# Mutating a minibinder against an Actinomadura SAVED domain

The target was a SAVED domain-containing protein from Actinomadura, and the starting design was a 74-residue minibinder. All structures and binding effects described here were inferred by computation, and none was observed in an experiment.

Target sequence: MSRAALAVDLQGREETFTGPVRAACRAAGIGSLLHIRRAADGRLPENTATFTAAVDQICRAWLDARLPEPARTGHHALFLSGPTAIALALGARLANVQPDRWTIYNYDGASSTYEPFPRSRQL

Starting design: MTRIRMPNGELIVTRLSPDIFDAVDLRTGNRVILRIRKDADGRIVEARLLTPDPDDPDLAVYVAYFAHEYARER

Predicted starting complex, target first:
């Protein structure tokens, strides 16, 4: 049974981001990946309205995604490369809409891999 | 006060007031003040930084995790 992941790159990391994300998905048995990236050049303007709009768009895209039914109801993984403010807001929003269904992955520079956070996996 | 163990450190989150939290990564000293406000139903309706973004990818994950866990509390 395949799980789904949400991967958000707001910092233009491209393969530096997607490579390790795909590897973590393979290791975890995640077969559905919604990848969101910023199309425009440069950084997002650092203001509340822009960050709120970005989080709203990310959440809307996720909830409207046409995931296979098993992936839609399963446990999800979040990969994020972006501002701390967006990470904060997104973490809160995903819990509001889908409580108890998210594991946030953290990039480990020493191994160049994404690992689930916290490392201990709970049933 | 909440202690969150990390692969390479520890995050200390201290509630300064009903809606204000101080999050410090003890390994690096990087720190952010968070405003996280719940409505009467316990849903988070505001979650933002009150201090400059330290541009620390680990801290970003830690605060996302904290907000996610805090949203689950009623």
């Amino acid at each position: 049974m395949s799980r789904a992941a949400l991967a958000v790159d707001l910092q233009g990391r491209e393969e530096t981001f997607t490579g390790p994300v795909r590897a973590a998905c393979r290791a975890a048995g995640i077969g559905s990946l919604l990848h969101i990236r910023r199309a425009a050049d440069g950084r997002l303007p650092e203001n509340t309205a822009t960050f709120t709009a970005a989080v709203d768009q990310i959440c809307r895209a996720w909830l409207d995604a046409r995931l296979p039914e098993p992936a839609r109801t399963g446990h999800h993984a979040l990969f994020l490369s972006g501002p701390t403010a967006i990470a904060l807001a997104l973490g809160a929003r995903l819990a509001n809409v889908q409580p108890d269904r998210w594991t946030i992955y953290n990039y480990d520079g020493a191994s160049s891999t994404y690992e689930p956070f916290p490392r201990s996996r709970q049933l | 006060m909440t202690r969150i163990r990390m692969p390479n450190g520890e995050l200390i989150v201290t509630r300064l007031s009903p809606d204000i939290f101080d999050a410090v990564d003890l390994r690096t000293g990087n720190r952010v003040i968070l405003r996280i406000r719940k409505d009467a139903d316990g849903r988070i309706v505001e979650a933002r930084l009150l201090t400059p973004d330290p541009d620390d990818p680990d801290l970003a994950v830690y605060v996302a995790y904290f907000a996610h866990e805090y949203a689950r509390e009623r």

The binder laid its helix and part of its sheet against the target helix bearing Thr84, Ala87, Leu88 and Ala92. Binder Leu34, Ala47, Val63 and Ala67 surrounded target Leu88, while binder Met6, Pro7, Val61, Tyr62 and Tyr65 gathered around target Phe117. Polar links ran from binder Asp53 to target Thr84, and from binder Arg72 to target Asp100.

## 1. D53V/A64V

Binder Asp53 hydrogen-bonded to the backbone and side chain of target Thr84, and Ala64, in the binder's helix, rested against target Ala87. With valine at both positions, the modelled interaction became far weaker, and the starting design remained the running best. The mutant could not be placed reliably on the target. Lost hydrogen bonds or crowding could have been responsible, but the pair did not distinguish them.

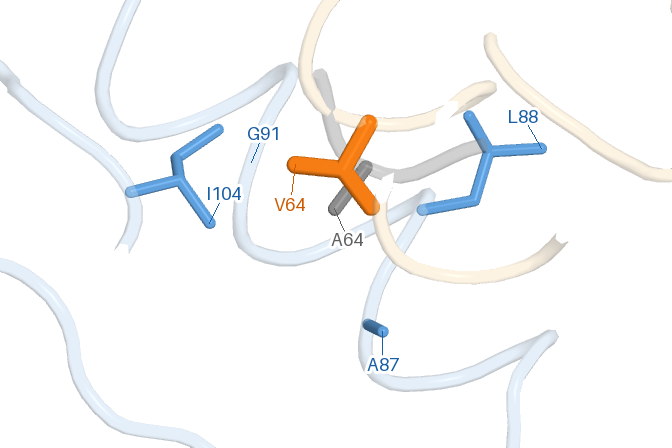
A64V near target Ala87, Leu88, Gly91 and Ile104, with the old side chain gray, the new one orange and target residues blue. These views use one predicted model apiece and draw its polar contacts as dashes; some don't hold up in repeat predictions, and the text doesn't count them.

## 2. H68Q

His68, further along the binder's helix, lay against target Gly91, Ala95 and Trp102. Glutamine was predicted to strengthen binding, and this mutant became the running best. Gln68 kept the Ala95 contact and hydrogen-bonded to the Trp102 backbone, while binder Val61 gained contact with target Ile104. A flexible amide probably reached the target's main chain more easily than a rigid ring.

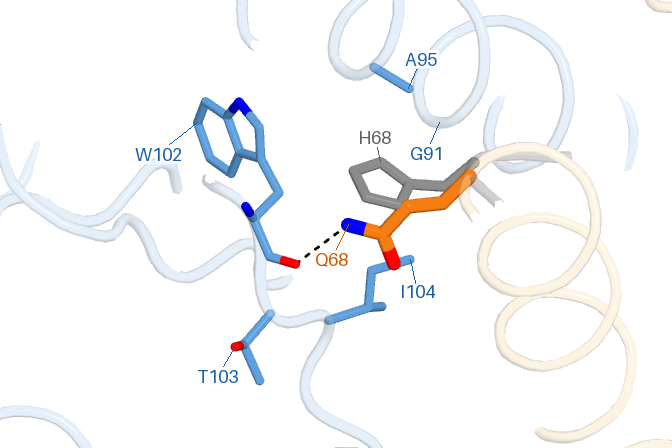
H68Q with target Gly91, Ala95, Trp102, Thr103 and Ile104.

## 3. E10R/A67L

Glu10, on the binder's second strand, had no stable target contact, and helical Ala67 touched target Ala92. The pair was computed to be unfavorable and was dropped. Arg10 also made no lasting contact, whereas Leu67 spread across target Leu88, Gly91 and Ala92. Binder Asp58 lost its hydrogen bond to target Asn106, and binder Val61 left target Ile104 and Phe117. Leucine may have shifted the helix, although the charge reversal could also have contributed.

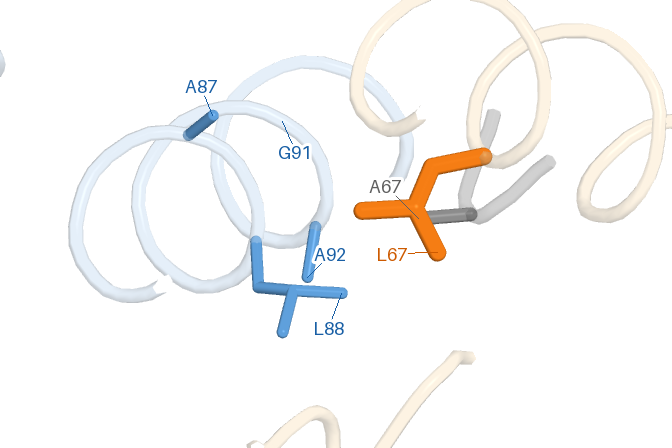
A67L against target Ala87, Leu88, Gly91 and Ala92.

## 4. L49F/Y62F

Leu49, on the binder's fifth strand, covered target Thr84 and Ala85, and helical Tyr62 leaned on target Phe117. The two phenylalanines were predicted to weaken binding sharply and were not kept. Phe49 added target Leu88 to its contacts, but Phe62 only grazed Phe117. Binder Pro54 and Asp56 now met target Thr84, suggesting that their loop had rearranged, perhaps to accommodate the ring at 49.

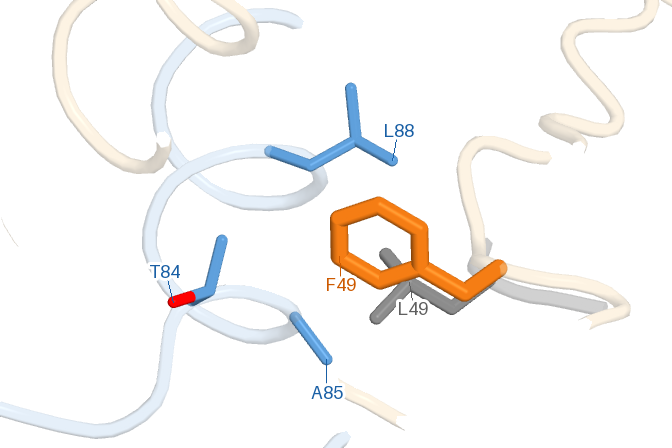
L49F beside target Thr84, Ala85 and Leu88.

## 5. I44R

Ile44, in a binder loop, sat against target Ala92 and made a backbone hydrogen bond to target Asn96. The modelled interaction weakened with arginine, so isoleucine stayed. Arg44 lost both contacts and lay close to target Arg93, while binder Arg43 and Val45 took over the contacts with Asn96 and Ala92. Repulsion between like charges plausibly displaced the loop.

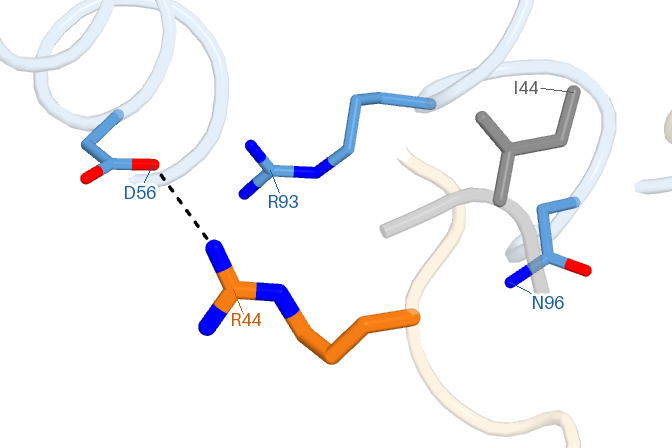
I44R with target Asp56, Arg93 and Asn96, the old binder laid onto the new pose.

## 6. L49Y

This mutation changed only binder Leu49, the side chain over target Thr84 and Ala85. Tyrosine was computed to be strongly unfavorable and was discarded. It still reached both residues, but binder Asp53 lost its close fit to target Thr84 and its hydrogen bond to that backbone. Together with mutant 4, this suggested that an aromatic ring was too bulky for this end of the target helix.

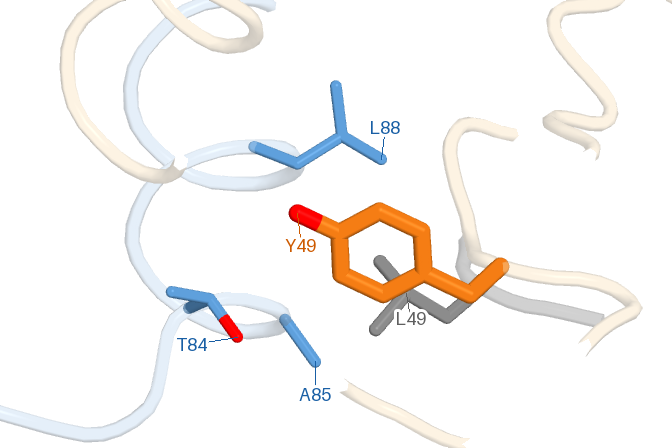
L49Y beside target Thr84, Ala85 and Leu88.

## 7. A47Y/R48M

On the binder's fifth strand, Ala47 touched target Leu88, and Arg48 just brushed it. Predicted binding was essentially unchanged, and the running best stood. Tyr47 stretched along target Leu88, Ala89, Ala92 and Arg93, hydrogen-bonding to the last, while Met48 remained peripheral. The contacts did not explain why this wider footprint brought no gain.

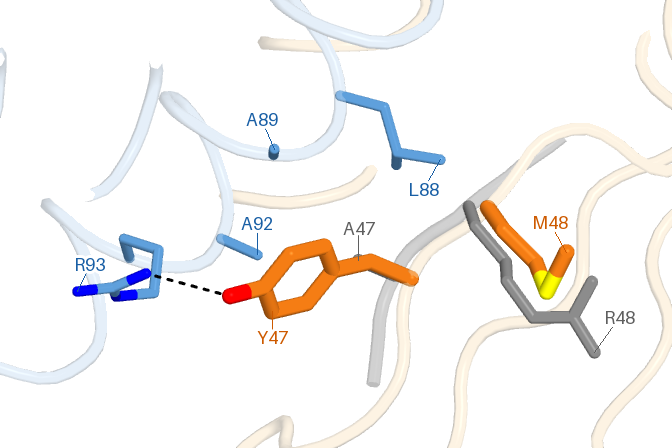
A47Y/R48M near target Leu88, Ala89, Ala92 and Arg93.

## 8. E10F/R43K

Binder Glu10 had no regular partner on the target, and the binder's loop residue Arg43 lay against target Asn96. These mutations left the modelled interaction much as it was and were not adopted. Phe10 found no partner either, and Lys43 only skimmed Asn96, so the arginine's contact probably contributed little.

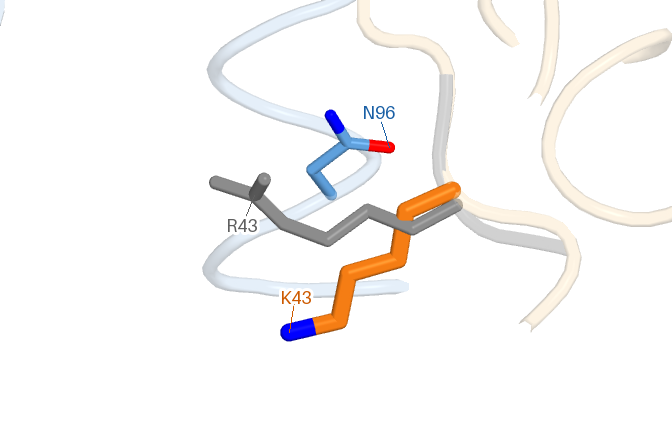
R43K next to target Asn96.

## 9. V63F

Val63 faced target Leu88 from the binder's helix. Phenylalanine was computed to be about neutral, and valine was retained. The ring reached target Thr84 as well as Leu88, but binder Leu49 lost Thr84 and binder Asp58 lost its hydrogen bond to target Asn106. The gains and losses seemed to cancel.

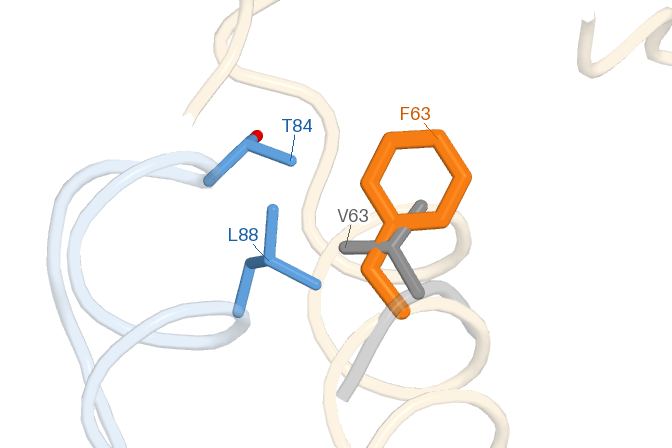
V63F with target Thr84 and Leu88.

## 10. I44F

Binder Ile44, which contacted target Ala92 and bonded through its backbone to target Asn96, became phenylalanine. Predicted binding hardly moved, leaving the running best in place. Phe44 preserved both interactions and also rested on Asn96. Its tolerance of a large neutral ring suggested that the position had objected to arginine's charge more than its size.

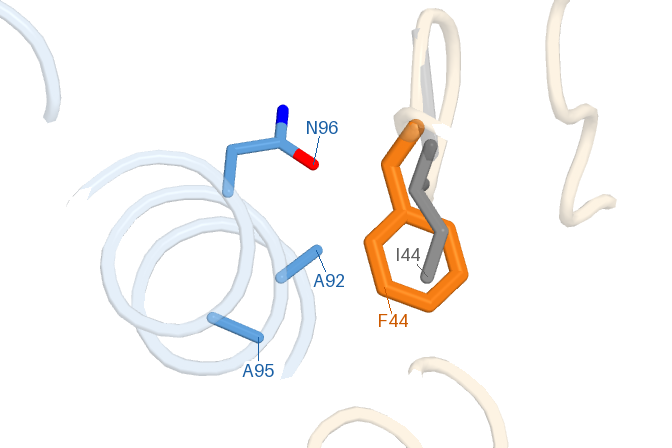
I44F with target Ala92, Ala95 and Asn96.

## 11. N8F

Asn8, in the loop after the binder's first strand, touched target Phe117. Phenylalanine made no appreciable difference to the modelled interaction and was not carried forward. Phe8 formed no persistent target contact, so merely placing one aromatic ring near another was apparently not enough to pair them.

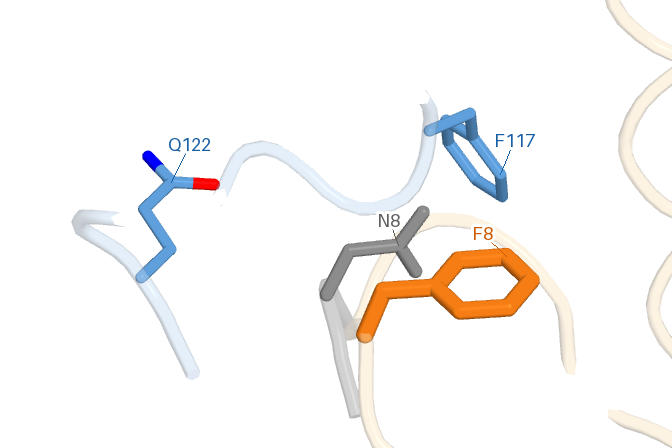
N8F near target Phe117 and Gln122.

## 12. A47V/D55G

Binder Ala47 met target Leu88, and the binder's loop residue Asp55 lightly touched target Gln11. The pair was computed to be neither favorable nor unfavorable and was set aside. Val47 extended to target Ala89, while Gly55 had no stable contact. Both changes were probably too minor to matter, though they could have offset each other.

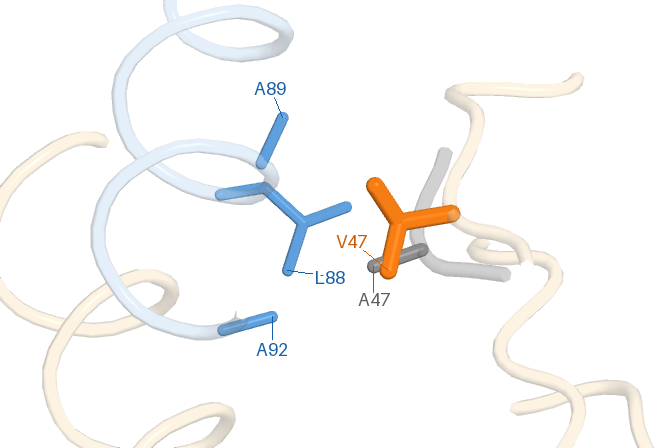
A47V against target Leu88, Ala89 and Ala92.

## 13. A47L

Here binder Ala47, next to target Leu88, was changed alone. Leucine was predicted to weaken binding greatly, and alanine stayed. Leu47 reached target Leu88, Ala89 and Ala92, but binder Ile44 lost both Ala92 and its backbone hydrogen bond to target Asn96. Size alone could not explain this, since the mutant containing tyrosine had been tolerated. Leucine's forked end may have competed with Ile44 in a way that a flat ring or a shorter valine did not.

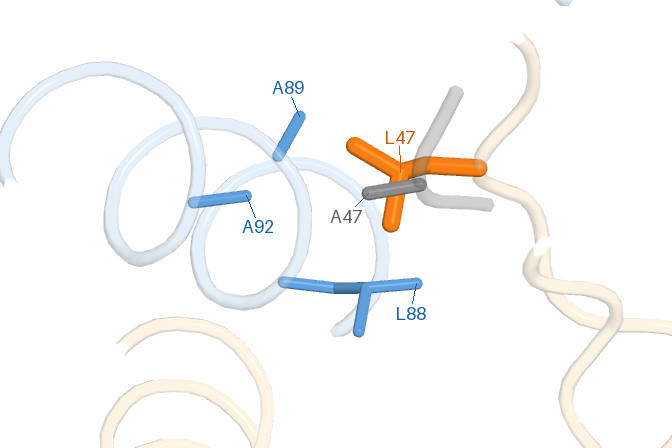
A47L against target Leu88, Ala89 and Ala92.

## 14. A64V

Binder Ala64, which faced target Ala87, now became valine without an accompanying mutation. The modelled interaction got weaker, and the mutant was dropped. Val64 added a contact with target Ile104, but binder Ala67 came away from target Ala92. The branched side chain probably held the two helices apart, which may account for part of the loss in mutant 1.

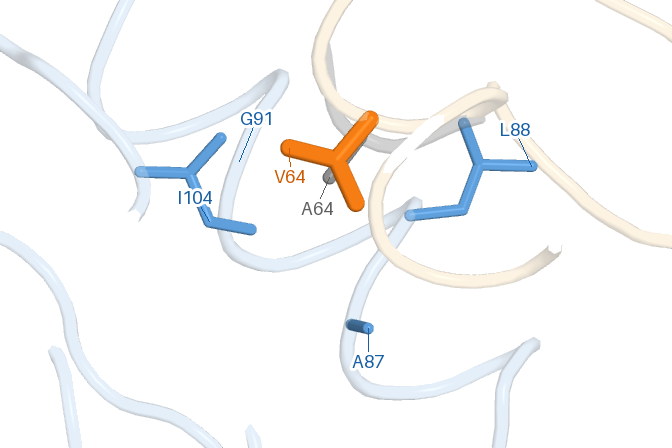
A64V among target Ala87, Leu88, Gly91 and Ile104.

## 15. M6R/V61T

Met6, on the binder's first strand, had no sustained target contact in the running best, while helical Val61 touched target Ile104, Asn106 and Phe117. This pair was computed to be favorable and joined H68Q in the new running best. Arg6 hydrogen-bonded to the backbones of target Glu115 and Pro116 and lay against Phe117. Thr61 exchanged valine's nonpolar contacts for a hydrogen bond to Asn106. Both plausibly satisfied polar groups along the target's sheet edge, but neither was tested alone.

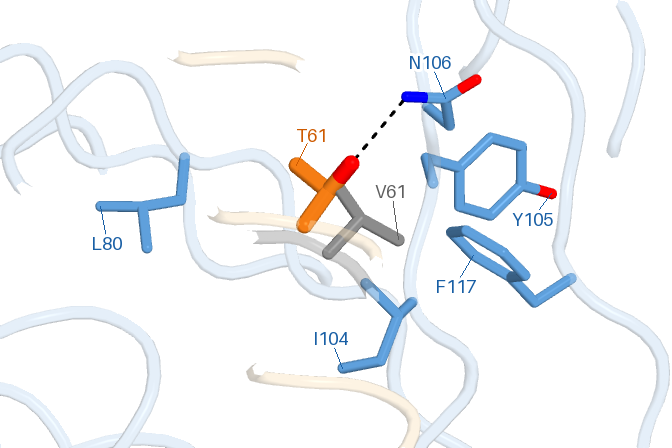
V61T with target Leu80, Ile104, Tyr105, Asn106 and Phe117.

## 16. D53A

In its binder loop, Asp53 now touched target Pro83 and Thr84, with hydrogen bonds to the Thr84 side chain and the Thr84 and Ala85 backbones. Alanine left predicted binding about the same and was not adopted. Only a nonpolar contact with Thr84 survived. Aspartate suits the exposed backbone NH groups at the start of a helix, but the cost of stripping water from its charge may have offset that benefit.

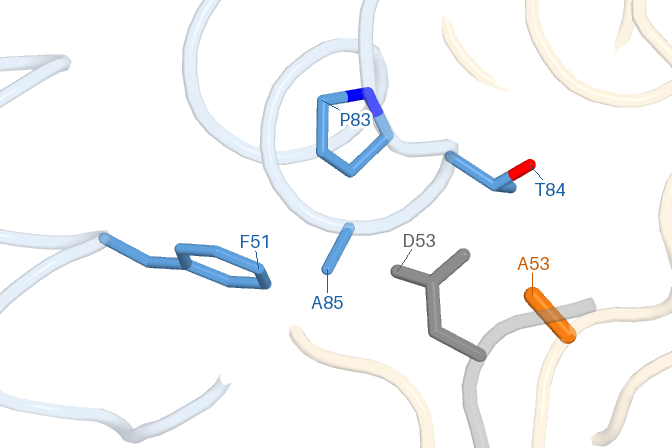
D53A near target Phe51, Pro83, Thr84 and Ala85.

## 17. D53A/A64L

This mutant changed binder Asp53, hydrogen-bonded to target Thr84 and Ala85, together with binder Ala64, opposite target Ala87. The modelled interaction became much weaker, so neither mutation was kept. Ala53 retained only Thr84, while Leu64 pushed in among target Leu78, Leu80, Ala87, Gly91 and Ile104. Binder Ala67 again lost target Ala92. Since D53A alone had been neutral, crowding by leucine was the likelier cause.

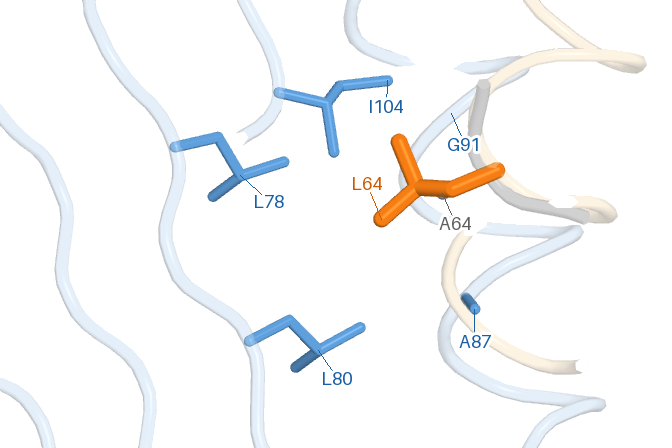
A64L among target Leu78, Leu80, Ala87, Gly91 and Ile104.

## 18. Y65H

Tyr65 reached from the binder's helix to target Ile104, Phe117 and Pro118. With histidine, predicted binding held roughly steady, and the running best was unchanged. His65 gave up Pro118 but kept Ile104 and Phe117, so the smaller ring apparently covered the part of this patch that mattered.

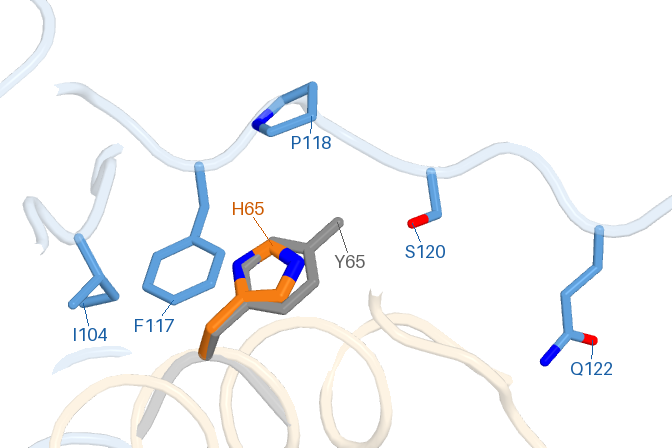
Y65H with target Ile104, Phe117, Pro118, Ser120 and Gln122.

## 19. A64L

Binder Ala64, against target Ala87, became leucine with Asp53 left intact. The mutation was computed to be unfavorable and was discarded. Leu64 contacted target Leu78, Ala87, Gly91 and Ile104, but binder Arg6 lost target Phe117, and binder Asp53 lost its bond to the target Ala85 backbone. Like valine, leucine probably disturbed the seating of the helix. The computed loss was milder than in mutant 17, hinting that Asp53 mattered more when the interface was strained.

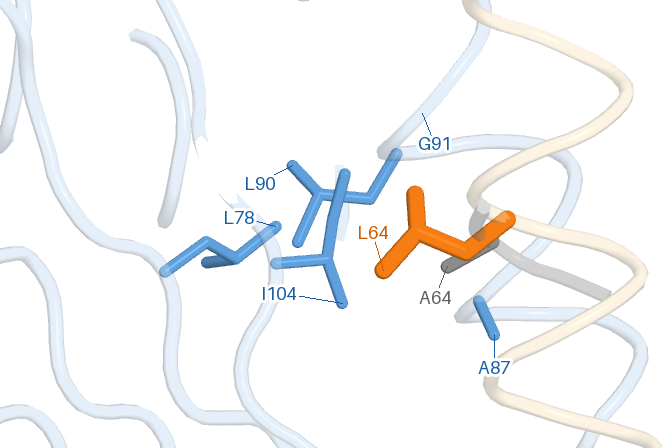
A64L among target Leu78, Ala87, Leu90, Gly91 and Ile104.

## The final design

The best design overall was mutant 15, carrying M6R/V61T/H68Q, and it was predicted to bind far more strongly than the starting design.

Final sequence: MTRIRRPNGELIVTRLSPDIFDAVDLRTGNRVILRIRKDADGRIVEARLLTPDPDDPDLATYVAYFAQEYARER

Its interface was modelled with confidence. In this model, the hydrogen bond from binder Gln68 went to the backbone of target Gly91 rather than Trp102. Binder Asn8 also bonded to target Asn106 and the Tyr107 backbone, and binder Asp55 formed a salt bridge with target Arg43.

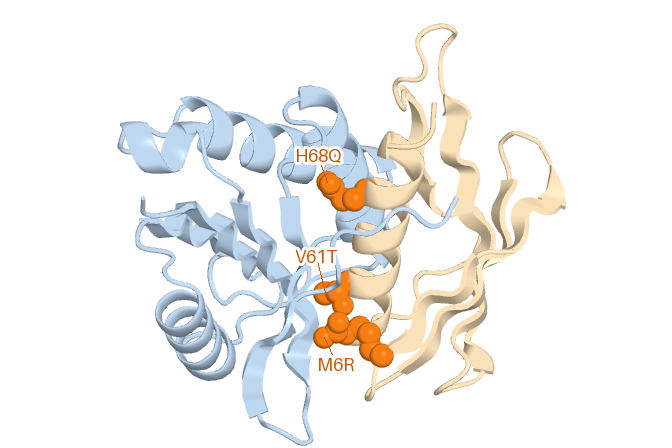
The final complex, with the target pale blue, the binder pale orange and the side chains that differ from the start as orange spheres.

## What this target wants from a binder

The predictions favored a close nonpolar fit along the target helix from Thr84 to Ala92, centered on Leu88. On the binder, that meant alanine at 64, leucine at 49, an uncharged hydrophobic residue at 44 and probably alanine at 67. Alanine was sufficient at 47, and tyrosine or histidine at 65 served to cover target Ile104 and Phe117.

Around that core, the predicted gains came with hydrogen-bonding side chains. Binder Gln68 reached the target backbone, and Arg6 and Thr61, favored as a pair, engaged the target's Glu115 and Pro116 backbones and Asn106. Binder Asp53 was dispensable alone but may have steadied a strained interface.

The models argued against valine or leucine at binder position 64, aromatic rings at 49, leucine at 47 and a positive charge at 44, near target Arg93. Larger hydrophobic side chains often added contacts, but none improved predicted binding, and several displaced contacts their neighbors had been making.